Substitutions in a nanobody against a bacterial CHRD domain-containing protein

The starting design was a 121-residue nanobody, modelled against a bacterial CHRD domain-containing protein. Every structure and binding effect described here was computed, not measured.

Target: MRGVHLAPQNNSGESGTATLTKQSDKQTKVVLAVTGGPAGVSQPVHIHKGSCAKLDPKPAYALSPLVNGKSETVVNASLDDLRKGGYAINGHKSAQQASTYVFCGELGK

Starting design: QVQLVESGGGLVQAGGSLRLSCAASGFSISTNWAHWYRQAPGKEREWVAAISPSGGSTHYADSVKGRFTISRDNAKNTVYLQMNSLKPEDTAVYYCNVEDISRDRALRFYWGQGTQVTVSA

Numbering runs sequentially along each chain and follows no antibody scheme. In the binder's CDR3, E99 hydrogen-bonded to target H46, while I101, A106, L107 and F109 covered a surface including target P44, P57 and P59. In CDR1, W33 and H35 met target P65. Framework residues Y37, R45, W47 and W111 reached target S42, V67, A95 and Q96.

1. T31A+W33N changed CDR1, where T31 had no steady contact and W33 lay against target L63, S64 and P65. The predicted complex appeared more stable, and this variant became the working design. N33 hydrogen-bonded to the target's L63 backbone, A31 grazed target A62, and binder H35 and H59 gained contacts with target S42 and V67, respectively. The backbone bond may have helped, though neither substitution was tested alone.

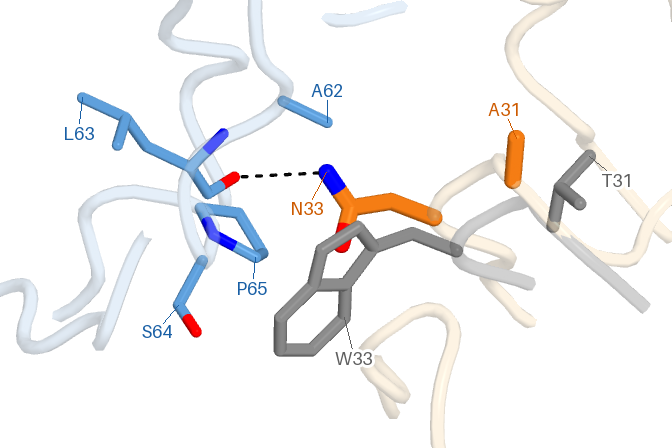
T31A+W33N, with old side chains gray, new ones orange, and target A62, L63, S64 and P65 blue. These views use one predicted model apiece and draw its polar contacts as dashes; only those that persist from model to model count as bonds in the text.

2. N32G+I101W replaced N32, which had no steady contact, and I101, which touched target P59 and A62. The pair appeared beneficial to predicted binding and was carried forward. G32 stayed out of contact, while W101 added target H46 and K58, suggesting that the broad indole ring covered this patch more fully.

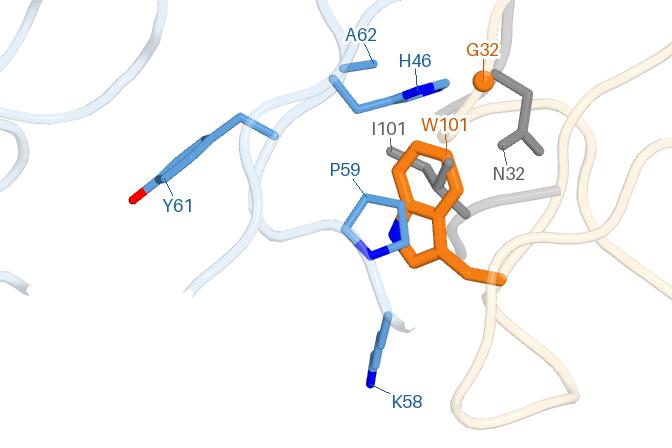
N32G+I101W with target H46, K58, P59, Y61 and A62.

3. A50L+H59L altered CDR2, where A50 brushed target S42 and P65, and H59 rested on target P65 and V67. The model rated this as likely very detrimental to binding, and it was dropped. No reliable pose emerged, so crowding by leucine at position 50 remained only a possibility.

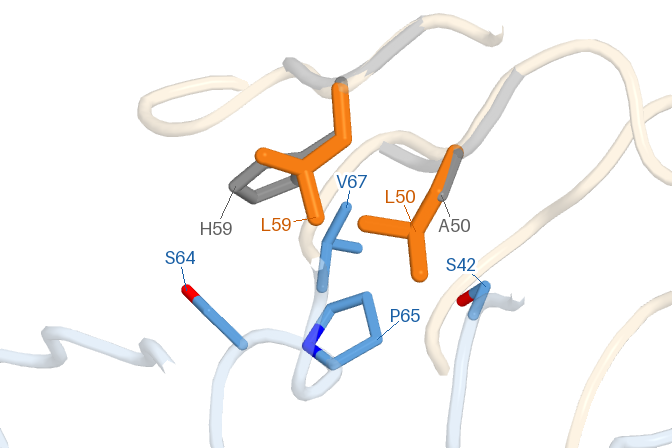
A50L+H59L laid onto the earlier design's pose, with target S42, S64, P65 and V67.

4. A106Q lengthened a side chain resting on target P57. Binding was expected to persist about unchanged, and the working design kept alanine. Q106 touched the same proline, so its extra length apparently found nothing new.

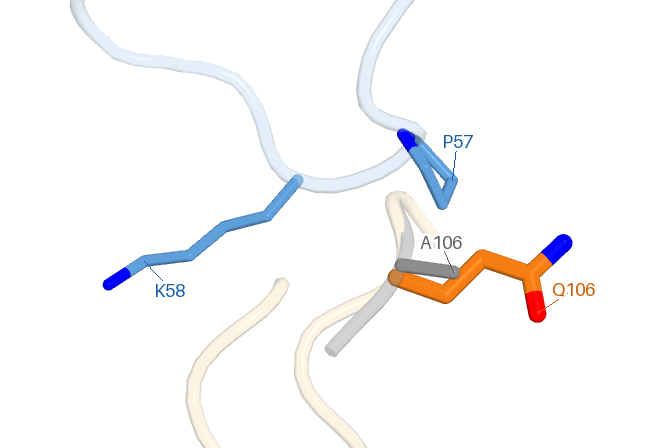
A106Q beside target P57 and K58.

5. F109Y added a hydroxyl to a ring seated against target P44, H92, A95 and A98. The binder was greatly impaired in predicted binding, so phenylalanine stayed. Both Y109 and binder L107 lost contact with target H92. Perhaps this largely nonpolar site could neither fit the hydroxyl nor repay the cost of stripping its water.

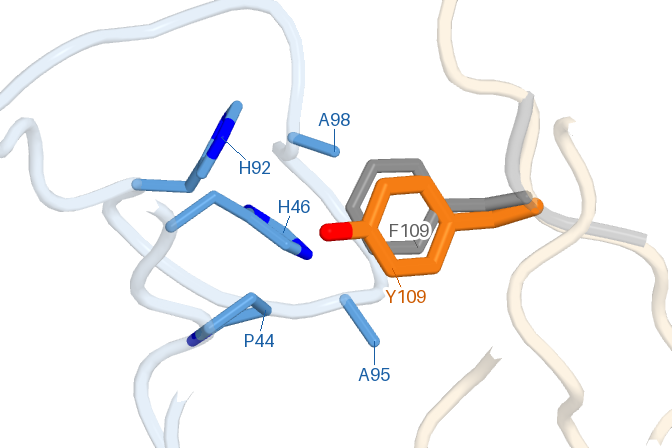
F109Y among target P44, H46, H92, A95 and A98.

6. A31Y+N33E+S57G replaced light contacts with target A62 and S64, along with the asparagine bonded to the target's L63 backbone. It greatly weakened the computed association and was set aside. There was no dependable pose to explain why, although glutamate, unlike asparagine, normally cannot donate a side-chain hydrogen bond.

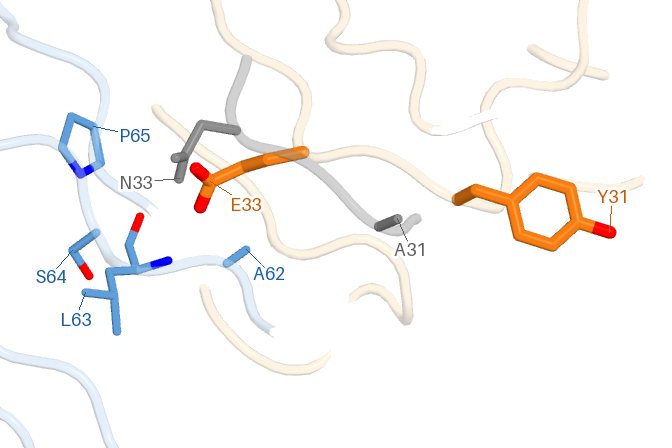
A31Y+N33E with target A62, L63, S64 and P65.

7. S57Y+F109M changed a serine grazing target S64 and the ring against target P44, H92, A95 and A98. The modelled complex appeared far less stable, and the working design stood. Y57 reached target E72, T73 and V74, but M109 lost target H92, and binder L107 lost its backbone bond to target P57. The new CDR2 contacts may have come at CDR3's expense.

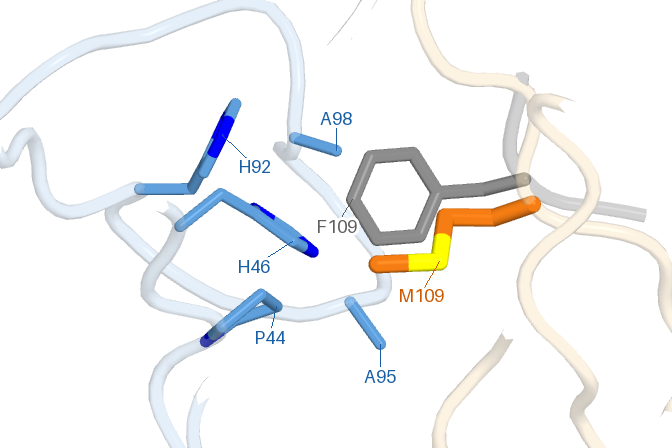
F109M among target P44, H46, H92, A95 and A98.

8. H59Y+E99D replaced the histidine on target P65 and V67 and shortened the acid bonded to target H46. The pair appeared strongly detrimental to predicted binding and was discarded. D99 kept the bond and Y59 formed one to target S64, but binder H35 left target P65 and F109 left target A95. Satisfying those bonds may have disturbed the surrounding packing.

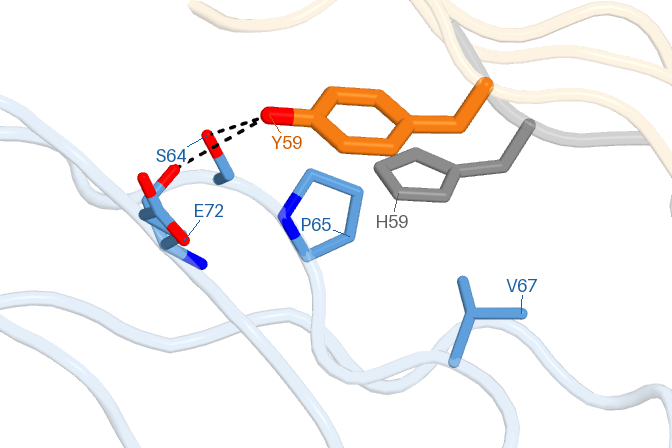
H59Y with target S64, P65, V67 and E72.

9. L107D replaced a leucine that touched target H46, P59 and H92 and shared a backbone hydrogen bond with target P57. It was predicted to be highly detrimental to binding, and leucine remained. The variant could not be placed with confidence. A short, charged side chain was probably a poor match for the rings that leucine had covered.

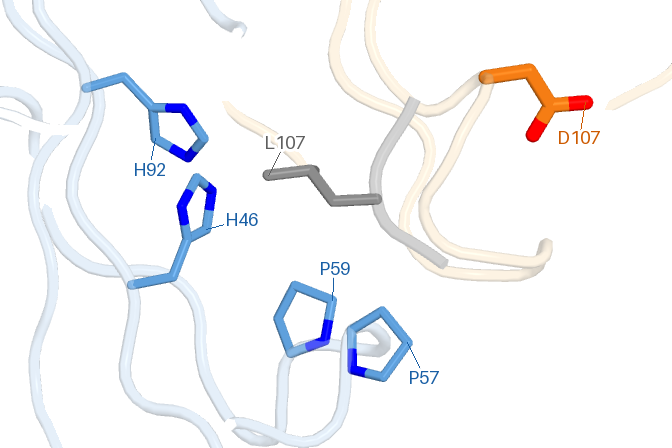
L107D laid onto the earlier design's pose, with target H46, P57, P59 and H92.

10. S52I+H59S+L107S changed a serine skimming target S64, the histidine on target P65 and V67, and the leucine on target H46, P59 and H92. Binding was expected to weaken, so none was kept. I52 reached target T73, but S59 only brushed target P65 and S107 had no steady partner. The packing lost by the two new serines plausibly outweighed the gains.

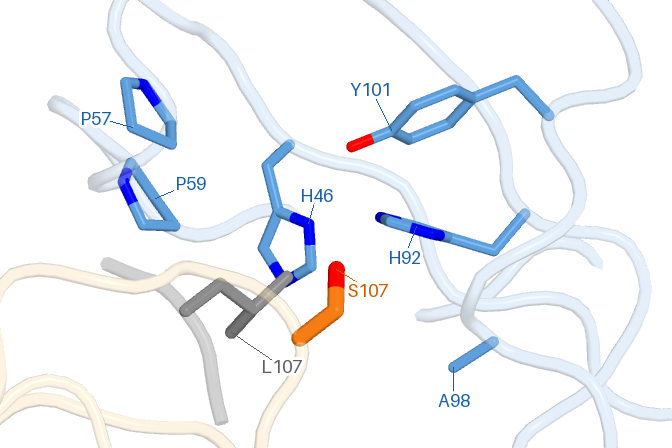
L107S with target H46, P57, P59, H92 and A98.

11. N33H exchanged the asparagine that bonded to the target's L63 backbone and touched its P65. The binder was improved in predicted binding and became the working design. H33 lay against both residues without that bond. Binder R45 gained a backbone hydrogen bond with target Q96, while H35 lost its bond to target S42. A compact ring may have fitted better, but these mixed changes did not clearly explain the gain.

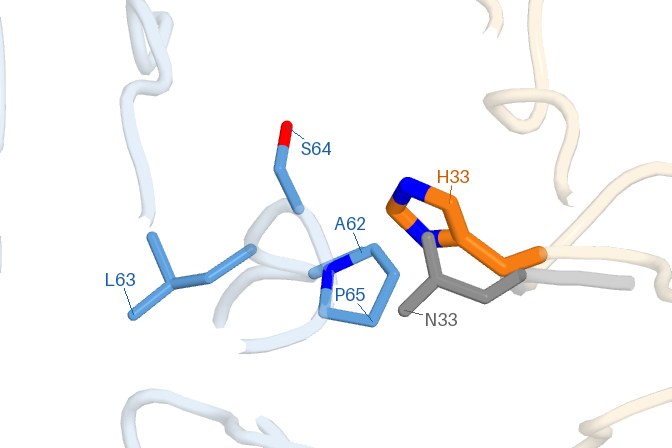
N33H beside target A62, L63, S64 and P65.

12. H33Y+W101F enlarged the ring on target L63 and P65 and shrank the one on target H46, K58, P59 and A62. This sharply weakened the modelled association and was rejected. Y33 spread from target A62 to P65 and bonded to the S64 backbone, whereas F101 lost target H46 and K58. That loss may have dominated, though the effects were not separated.

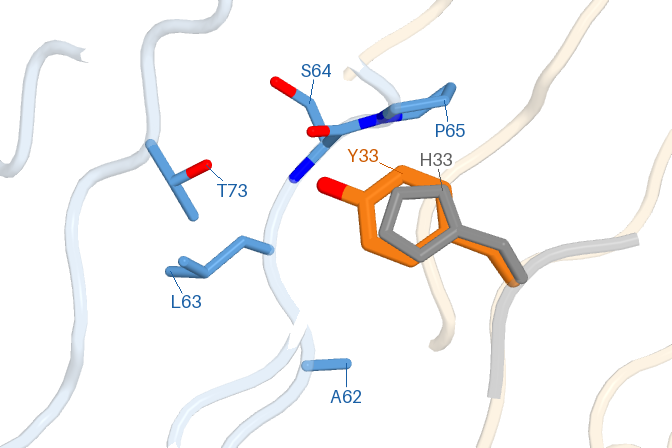
H33Y with target A62, L63, S64, P65 and T73.

13. S57V+W101P replaced the serine grazing target S64 and the tryptophan spanning target H46, K58, P59 and A62. The predicted complex appeared much less stable, and neither substitution was retained. V57 still only grazed its partner, P101 kept just target P59, and binder A106 left target P57. Proline likely offered too little surface and may also have constrained the loop.

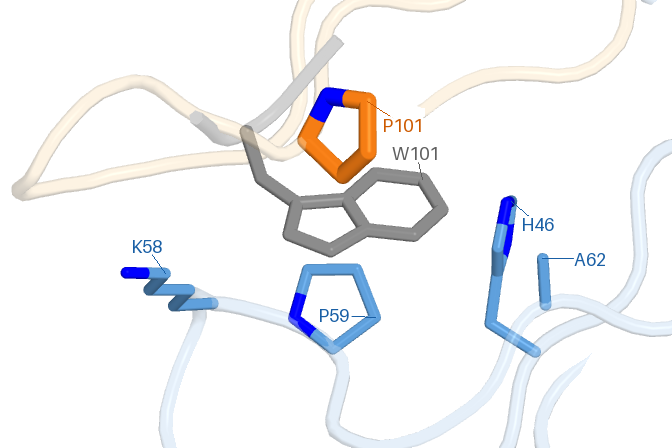
W101P with target H46, K58, P59 and A62.

14. H33M+A50Y+F109L altered all three CDRs: H33 on target L63 and P65, A50 at the edge of that proline, and F109 on target P44, H92 and A98. The combination appeared severely detrimental to computed binding and was dropped. Without a trustworthy pose, the loss could not be traced to particular contacts.

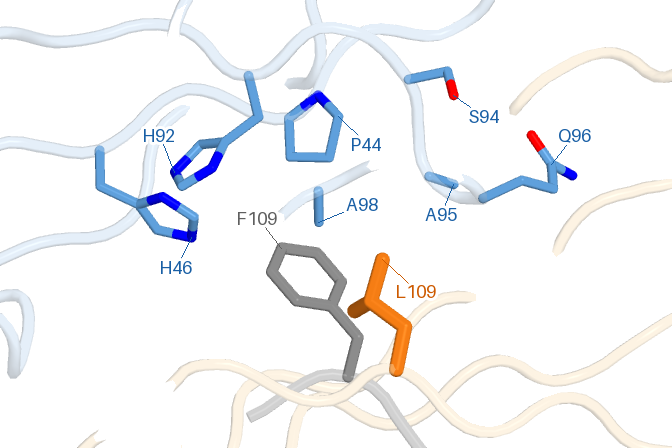
F109L among target P44, H46, H92, A95 and A98.

15. E99Y+W101M+L107K replaced three CDR3 residues that all met target H46, the latter two also covering target P59. It was predicted to be very harmful to binding, and the working design stood. No reliable placement emerged, but exchanging the acid, the indole and the leucine together probably removed too much of the loop's grip.

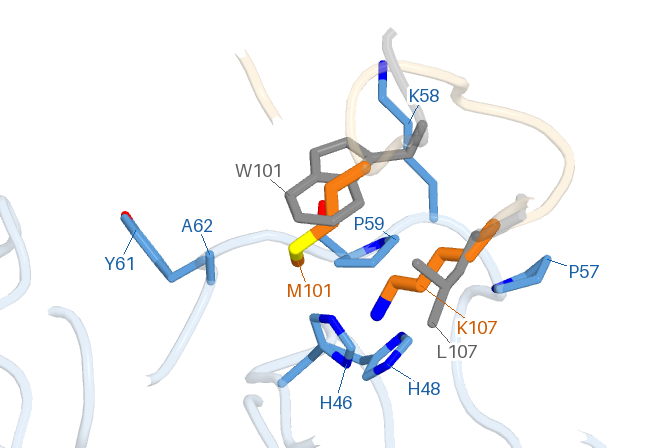
W101M+L107K laid onto the earlier design's pose, with target H46, P57, K58, P59 and A62.

16. W101L changed only the tryptophan on target H46, K58, P59 and A62. Binding was expected to weaken greatly, so tryptophan stayed. L101 touched only target P59, binder R105 lost a backbone bond to target K58, and binder Y37 and R45 lost contacts with target Q96. This isolated substitution suggested that the site needed breadth as well as hydrophobicity.

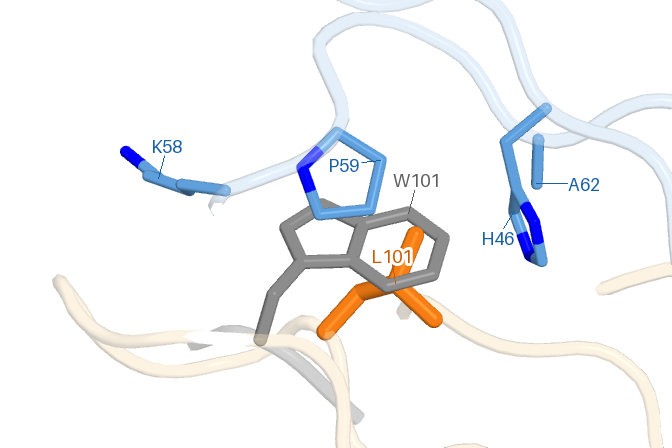
W101L with target H46, K58, P59 and A62.

17. S28T+A34T+A106E changed two CDR1 residues without steady contacts and the alanine on target P57. The binder was improved in predicted binding, and all three entered the working design. E106 stayed on the proline, and neither threonine held a contact. Binder H33 and W101 gained hydrogen bonds to the backbones of target L63 and P59, respectively. The loops may have settled differently, but no single substitution could be credited.

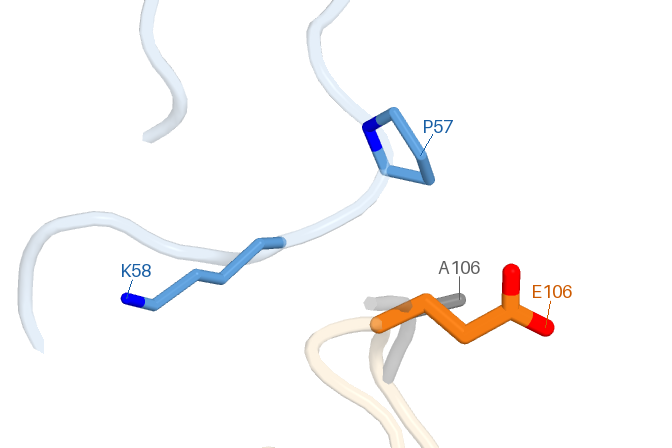
A106E beside target P57 and K58.

18. H33Y+W101Y replaced the two rings now bonded to the target backbone at L63 and P59. It greatly weakened the predicted association and was not kept. Y33 bonded to the target's S64 backbone instead, while Y101 lost its bond and its packing against target H46 and A62. Tyrosine apparently could not stand in for the indole, although Y33 may have shared the blame.

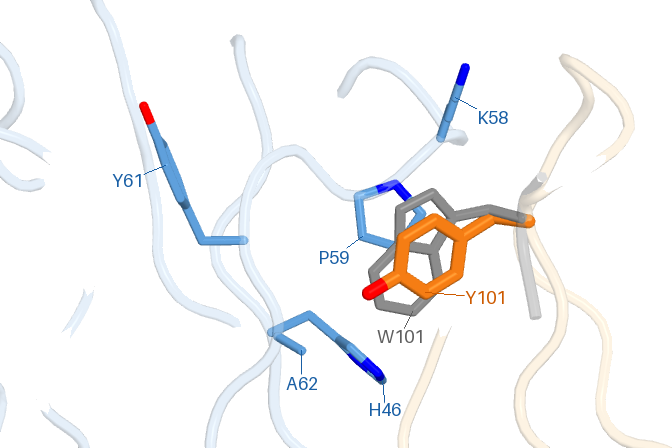
W101Y with target H46, K58, P59, Y61 and A62.

The best design overall was variant 17, predicted to bind far better than the start. It carried S28T+T31A+N32G+W33H+A34T+I101W+A106E.

Final design: QVQLVESGGGLVQAGGSLRLSCAASGFTISAGHTHWYRQAPGKEREWVAAISPSGGSTHYADSVKGRFTISRDNAKNTVYLQMNSLKPEDTAVYYCNVEDWSRDRELRFYWGQGTQVTVSA

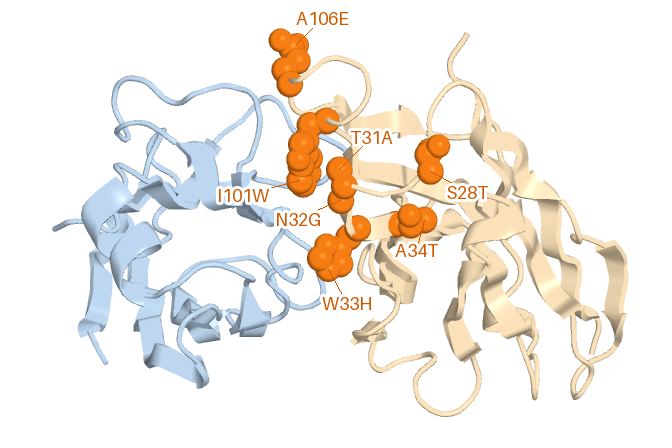
The final complex, with the target pale blue, the binder pale orange, and side chains that differ from the start as orange spheres.

The predictions favored an interface carried by CDR3. Tryptophan at binder position 101 covered target H46, K58, P59 and A62 and bonded to the backbone. Leucine suited 107 and phenylalanine suited 109, both lying against target prolines and histidines. Glutamate at 99 bonded to target H46, although it was never changed alone. Position 106 was more permissive, accepting alanine, glutamine or glutamate.

Outside CDR3, the predictions favored histidine at 33, a compact ring able both to pack and to hydrogen-bond at target L63. Binder H35 and H59 met target P65, W47 covered target S42 and V67, and Y37, R45 and W111 held the target loop at A95 and Q96. The predictions argued against smaller side chains at 101, an acid at 107 and a hydroxyl at 109. Less certainly, since these came only in combinations, they also disfavored bulk at 50, tyrosine at 33 and replacing binder H59.